# Designing a minibinder against 2-amino-4-hydroxy-6-hydroxymethyldihydropteridine pyrophosphokinase from Elusimicrobiota

Target sequence: MINKMKHKIFLGLGSNIGDRAENIISALSILQSSGFVNIQKISSFYETSAVGPKQRKFYNVVVQAQTNLTPQNLLTLVKQTEVILGRKPSGKWLPRVIDIDILFYGRSVINSQLSILNSQLPLIVPHKEIEHRLFVLIPLAEIAPNFVHPVLNRKINNILKINSLTLLNQKVRITA

Starting binder, 64 residues: MSEESFERFKEWAREFDKKENATSLDLFVSLKKSFGNDWSEQLEFYELYEEYRKNPDIKKRFLQ

Predicted starting complex, target first:
């Protein structure tokens, strides 16, 4: 019996197709019911503008969770979850309806490759775009403002404060 | 699910069911406000309510 999983992780989830909230909640349900990920906190839903005209806006959330999976097995679970949701409505091959990013795996710094079925997938933790994306920083700061980025050595809240001044073209709104 | 948790779910569901044209987002936000102490319980209630919405016979049985 596992009463407490060892590793604190943060995941970013985004959807801009169909029922965006349902897609994100379904992904969280799959992760939780796997028995390998225990979700502890979820941010509010944020709506963000997609790049380019006539693209539907994203809903984005960040979650804090715990896991005993290795970073490699966590990436595998995340990719499997994305595939399941992309095929769930009809059984036919459909566009991906959910994006799930591993933002942090504890305070680990990882930069490697993982081979899955003749494909090479990068495993980069912390996610390299965290400090450049308000749709990650804002929800992350909501649930974990004092978490210290292990590479930048700054609290998330401070990264948000400093970098929001240079990321003014990114529009992020809380939906509720 | 415990009997206490199910009674809490029913109380919340009767009130939430008054909302017309509620979205999945509305549902999640309401559950987060009402049951913010236990994420696995919130997720369980979300899934139960979605099943209830799909099945009018379940609605009659559990909410009168």

Nothing here was measured: every structure and every effect on binding is a computational prediction.

## The binder's second and third helices

The first trial, L43D/E47N, gave a predicted loss of binding relative to the starting design, which remained the incumbent, the best design so far. Both changes lay in helix 3 of the binder, where a leucine became an acid and an acid became a neutral amide. Neither design could be placed reliably on the target, so there were no contacts to explain the loss.

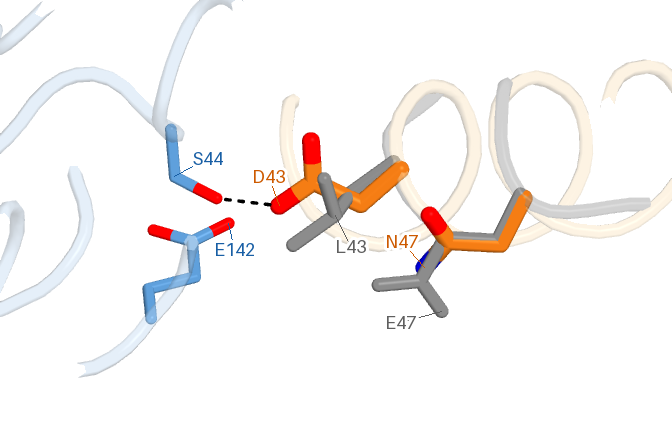
L43D/E47N near target S44 and E142, with the old binder laid onto the new pose, old side chains in gray, new ones in orange and target residues in blue. Throughout, dashed lines are the polar contacts of just the one model drawn; the text counts only contacts that most of the models share.

L25Q/F28L, in helix 2, also compromised predicted affinity and was dropped. It made one hydrophobic side chain polar and shrank another. Less nonpolar surface to bury is a possible reason, but the binding mode was again too uncertain to say.

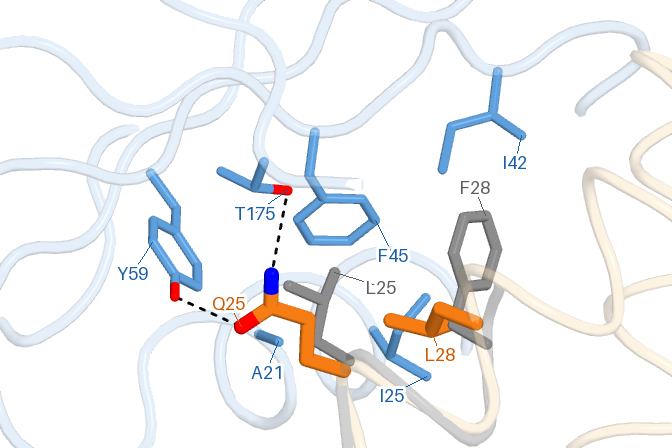
L25Q/F28L with target A21, I25, I42, F45, Y59 and T175.

With V29H, predicted affinity rose, and the variant became the incumbent. Where the valine design had no dependable position, the new histidine in helix 2 lay against T175 and A176 at the target's C terminus and hydrogen-bonded to T175. An imidazole offers both a flat face and polar nitrogens, which valine lacks, and that may have helped fix the binder's orientation. As the only change, it could be credited with the gain.

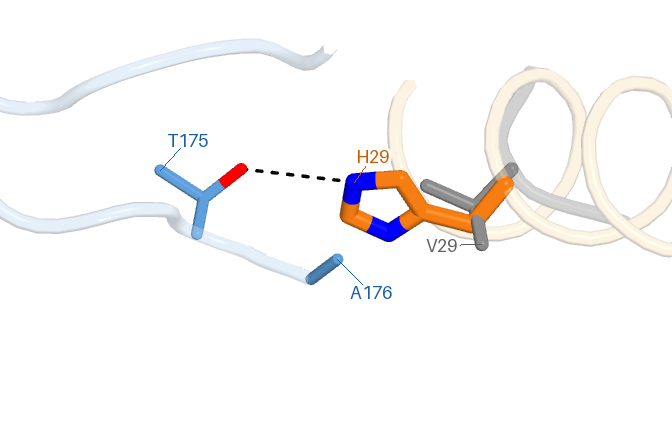
V29H with target T175 and A176.

The S24A/Y46T variant was predicted to perform far worse than the incumbent and was discarded. Binder S24, in helix 2, had rested against target E22, and binder Y46, in helix 3, against target I25. With a hydroxyl gone from the first and an aromatic ring from the second, the binder no longer had a well-defined pose. Threonine was probably too short to cover the isoleucine, though the trial could not separate the two changes.

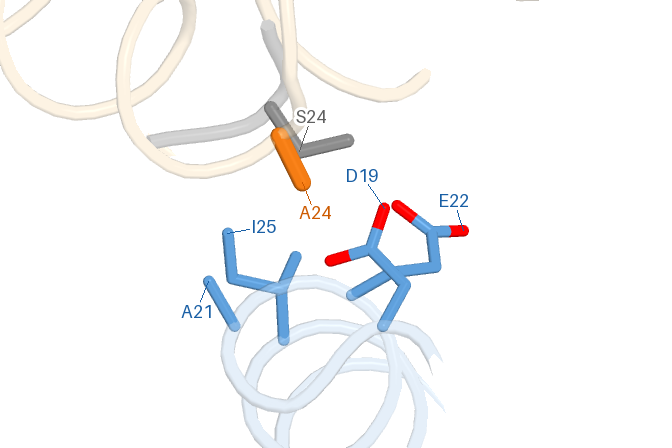
S24A with target D19, A21, E22 and I25.

## The target's strand and the surroundings of E22

The K32A/E41L variant gained predicted affinity and was carried forward. Binder K32, in helix 2, had hydrogen-bonded to the backbone of target I42, lain against target S44 and formed a salt bridge with target E142. Alanine kept none of this, and binder position 41, in helix 3, made no lasting contact as either residue.

The new contacts appeared at binder W39, which settled against target strand residues I39 and Q40 and hydrogen-bonded to the Q40 backbone. Removing the long lysine may have let the binder seat differently, trading flexible polar contacts for those of a rigid indole. A contribution from E41L could not be excluded.

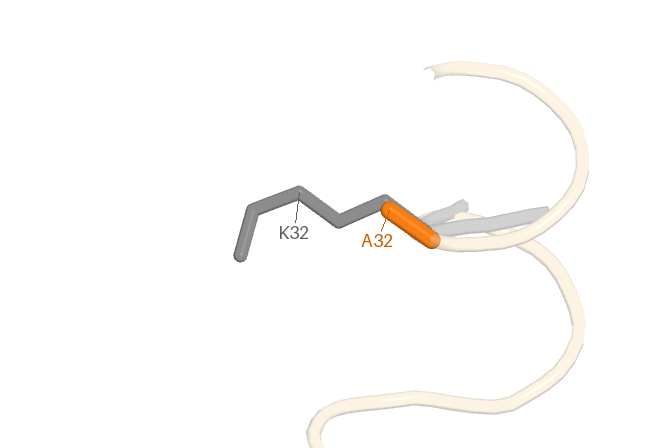
K32A, with the old binder laid onto the new pose and no target residue near enough to draw.

D17S/E50M came out ahead in the predictions and became the next incumbent. Binder position 17, in helix 1, had no persistent contact before or after. Binder E50, in helix 3, had held its negative charge close to target E22, whereas the neutral methionine only grazed that residue. Relief of the repulsion was the likeliest explanation, although both changes removed an acid and neither was tested alone.

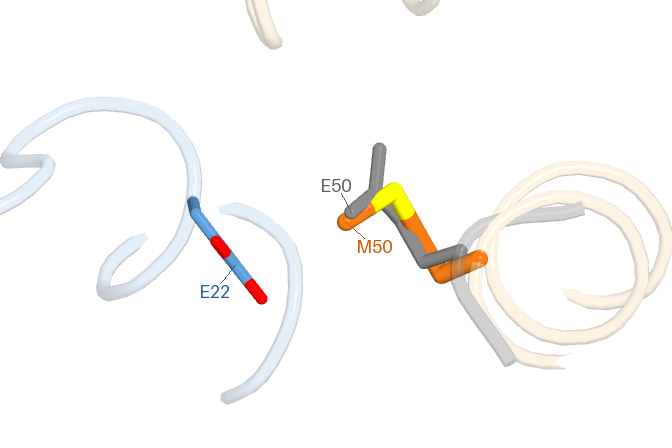
E50M with target E22.

The predicted outcome of S24T/E47D was no real change in binding, so the incumbent stayed. Like the serine, binder T24 hydrogen-bonded to target D19 and lay against E22, and it also reached target A21. Binder D47 kept the glutamate's hydrogen bond to target S29 but lost its packing there. Elsewhere, binder Y46 gained a hydrogen bond to target S26, and binder M50 closed onto E22. Both changes preserved the functional group, and the small gains and losses may simply have cancelled.

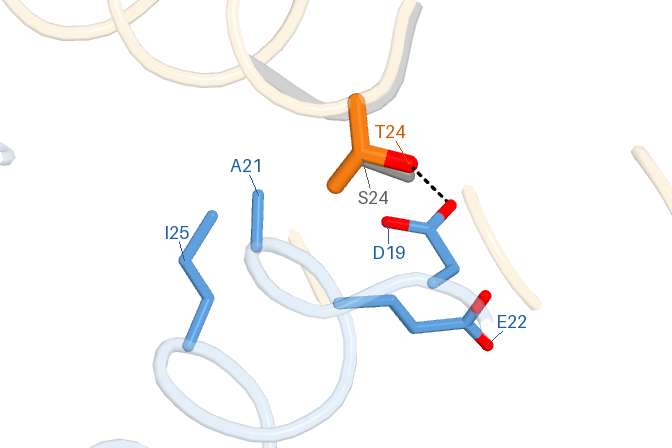
S24T with target D19, A21, E22 and I25.

## Along the target's helix

S40L/L43Y severely compromised predicted affinity and was dropped. In the incumbent, binder S40 touched target Q32, while binder L43 nestled against L28, S29 and Q32 on the same target helix. With both side chains enlarged, no reliable pose remained. The two helices probably approached too closely here to accept the extra bulk, though either change could have been responsible.

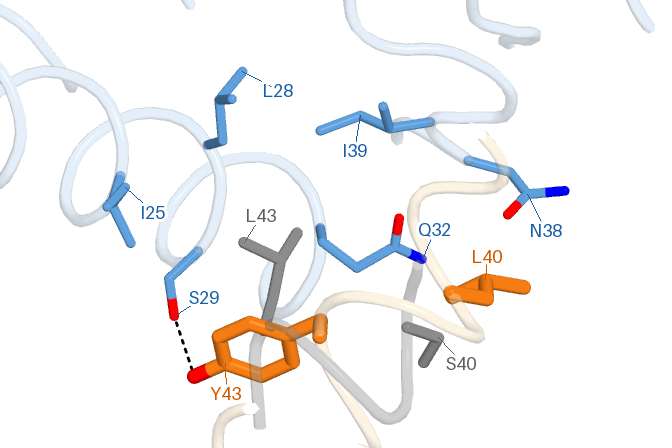
S40L/L43Y with target I25, L28, S29, Q32, N38 and I39.

For S40A/Y46F, predicted affinity rose, and both changes were kept. Each removed just a hydroxyl. Binder A40 still touched target Q32, and binder F46 retained the tyrosine's contact with target I25 while adding one with E22. Binder E47 also picked up a hydrogen bond to target S26. Neither hydroxyl had been hydrogen-bonding to the target in the incumbent, so removing them may have lowered the cost of shedding water while preserving the fit.

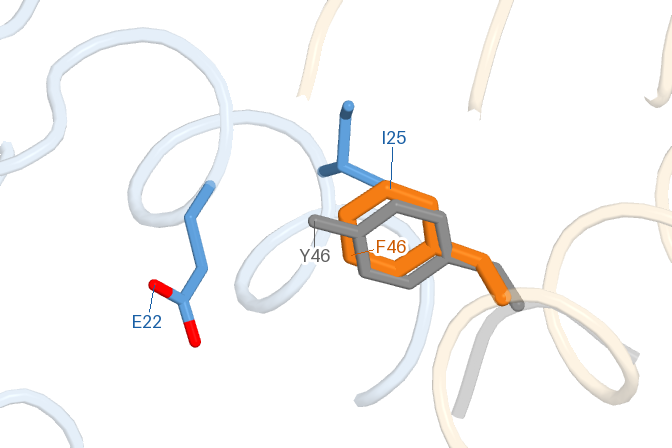
Y46F with target E22 and I25.

F28E/L43E was predicted to perform far worse than the incumbent and was set aside. Binder F28 had lain against target I25, I42 and F45, a hydrophobic patch spanning helix, strand and loop, and binder L43 had covered target L28, S29 and Q32. The double glutamate variant could not be placed with any certainty. Burying carboxylates without a positive partner is costly, which probably explained the collapse.

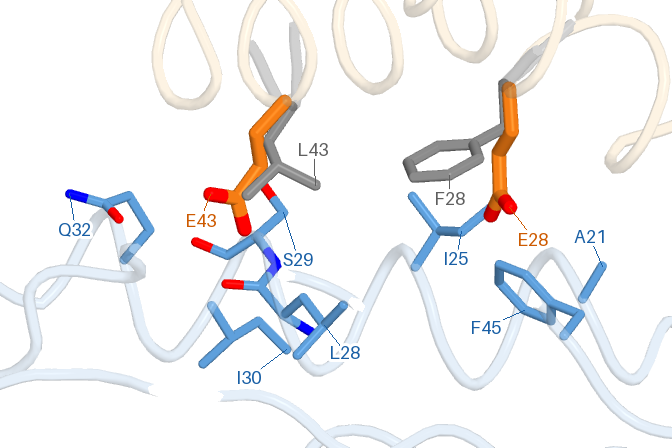
F28E/L43E laid onto the earlier design's pose, with target A21, I25, L28, S29, I30, Q32 and F45.

## The flanks and helix 3

The L25W/W39M variant lost a great deal of predicted affinity and was not kept. Binder L25 had fitted against target A21, F45 and Y59. On the opposite flank, binder W39 had covered target I39, Q40 and I42 and hydrogen-bonded to the Q40 backbone. The variant had no settled binding mode. Tryptophan may have been too large for the leucine's site, while methionine could replace neither the indole's broad face nor its hydrogen-bond donor.

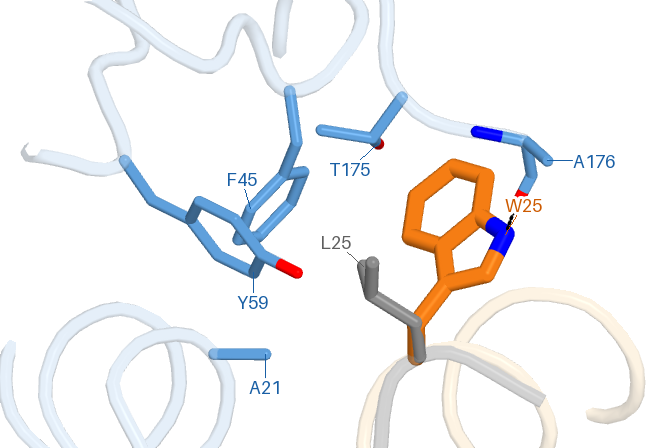
L25W with target A21, F45, Y59, T175 and A176.

Q42V/L48I scored a predicted improvement and took over as the incumbent. Neither of these binder positions in helix 3 made sustained contact with the target, before or after, so the contacts did not explain the gain. An effect on the binder's own packing was conceivable.

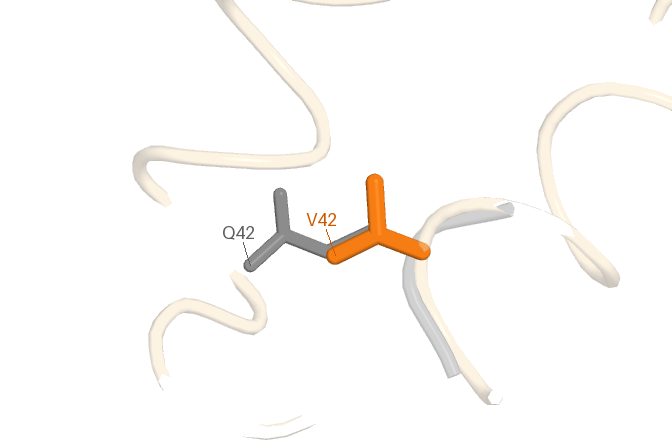
Q42V, with no target residue near enough to draw.

The outcome of H29L/L43S was a large predicted loss of binding, and the incumbent stood. By this stage binder H29 only brushed target A176, and leucine did the same. The clearer difference was at binder position 43, where serine still touched target S29 but no longer reached L28 or Q32. That pointed to the lost leucine as the main cause, without proving it. Every variant that replaced L43, whether with an acid, a ring or a small alcohol, had fared worse, though always alongside another change.

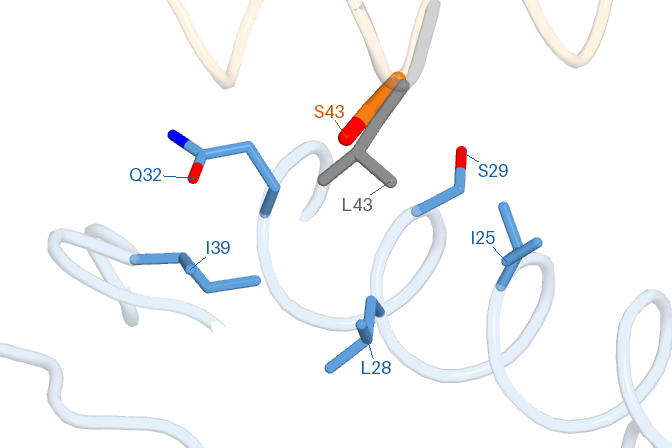
L43S with target I25, L28, S29, Q32 and I39.

L25Y/F46R also sharply compromised predicted affinity and was discarded. Binder Y25 kept the leucine's contact with target F45 but exchanged A21 for A176. Binder R46 still lay against target I25 and formed a salt bridge with E22, where the phenylalanine had packed.

The rest of the interface shifted too. Binder S24 gained a hydrogen bond to target E22, binder E47 moved its hydrogen bond from target S26 to S29, and binder M50 left E22. The new polar contacts apparently could not pay for the disturbed nonpolar fit. As with tryptophan, a large ring may have suited binder position 25 poorly.

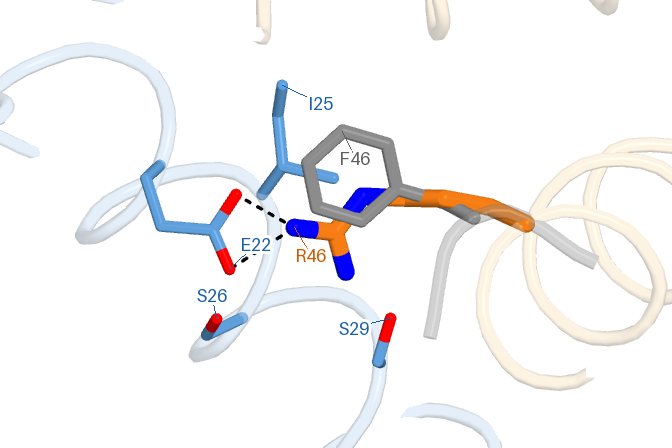
F46R with target E22, I25, S26 and S29.

With F46L alone, predicted affinity fell, so the phenylalanine stayed. Leucine kept the contact with target I25 but lost the one with E22. Binder S24 gained contact with target A21, and binder L25 with Y59 and T175, while binder W39 drew away from target I39 and binder L43 from S29. This suggested that the binder had tipped toward one flank. Hydrophobicity alone was not enough at position 46, and the ring's size and flat shape probably mattered.

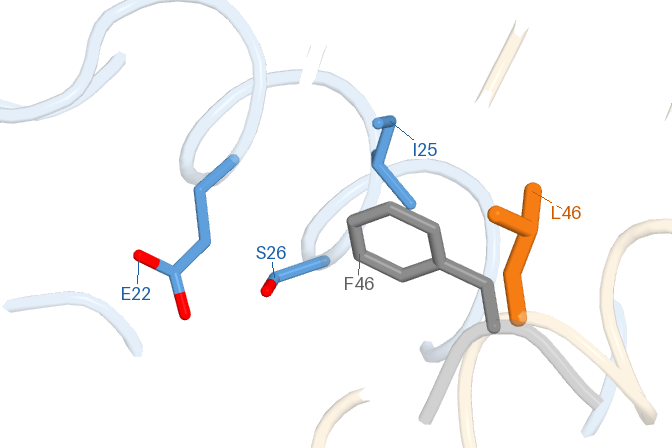
F46L with target E22, I25 and S26.

The K54R variant was predicted to perform on par with the incumbent and was not adopted. The lysine, in helix 3, had made no regular contact, whereas the arginine formed a salt bridge with target E22. An exposed ion pair competes with water and restrains a flexible side chain, which may be why it brought no net benefit.

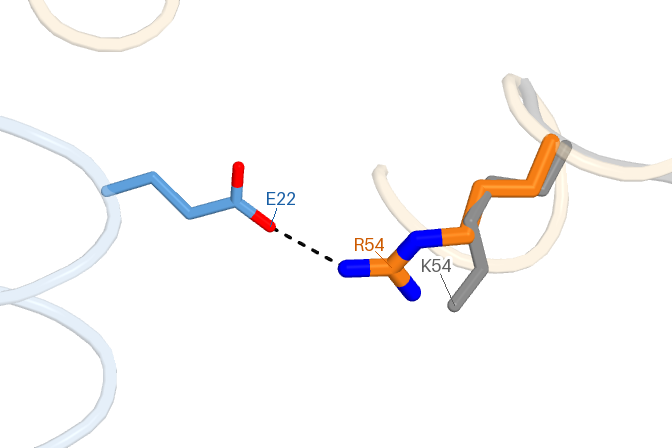
K54R with target E22.

## The complex and what the target wants

The best design overall was the one reached with Q42V/L48I, carrying D17S/V29H/K32A/S40A/E41L/Q42V/Y46F/L48I/E50M. It was predicted to bind far better than the starting design, and its interface was modelled with confidence.

Final sequence: MSEESFERFKEWAREFSKKENATSLDLFHSLAKSFGNDWALVLEFFEIYMEYRKNPDIKKRFLQ

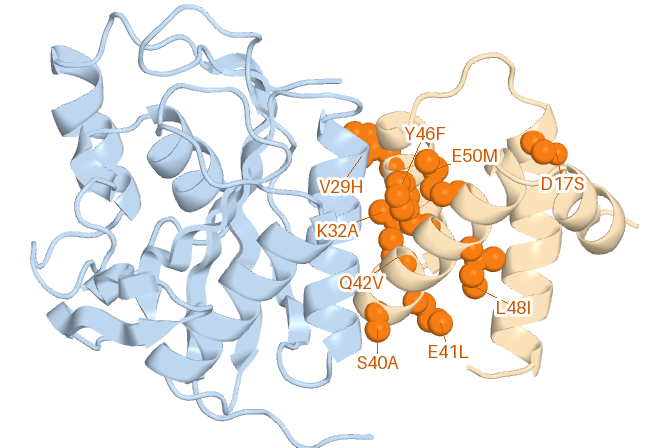
The whole final complex, with the target in pale blue, the binder in pale orange and side chains that differ from the start as orange spheres.

The predictions favored a closely fitted, largely nonpolar face built from binder helices 2 and 3. In helix 2, that meant a medium aliphatic residue, L25, against target A21 and F45, and an aromatic one, F28, on target I25, I42 and F45. In helix 3, it meant W39 on the target strand at I39, Q40 and I42, with its hydrogen bond to the Q40 backbone, L43 against target L28, S29 and Q32, and F46 over target E22 and I25. Only the preference at position 46, for phenylalanine over leucine, was isolated; the others were inferred from paired changes.

Around that core, the predictions favored a small hydroxyl-bearing residue at binder position 24 to hydrogen-bond with target D19, a small residue at 40 facing target Q32, an acid at 47 near target S26 and S29, and a neutral residue at 50 beside target E22. Histidine at binder position 29 helped early, although its contacts later faded.

They disfavored charges in the nonpolar core, large rings at binder position 25, added bulk around 40 and 43, smaller side chains at 39, 43 or 46, and an acid facing target E22. Neither variant that added a salt bridge to E22 improved predicted binding, so the predictions favored preserving the nonpolar fit over adding ion pairs.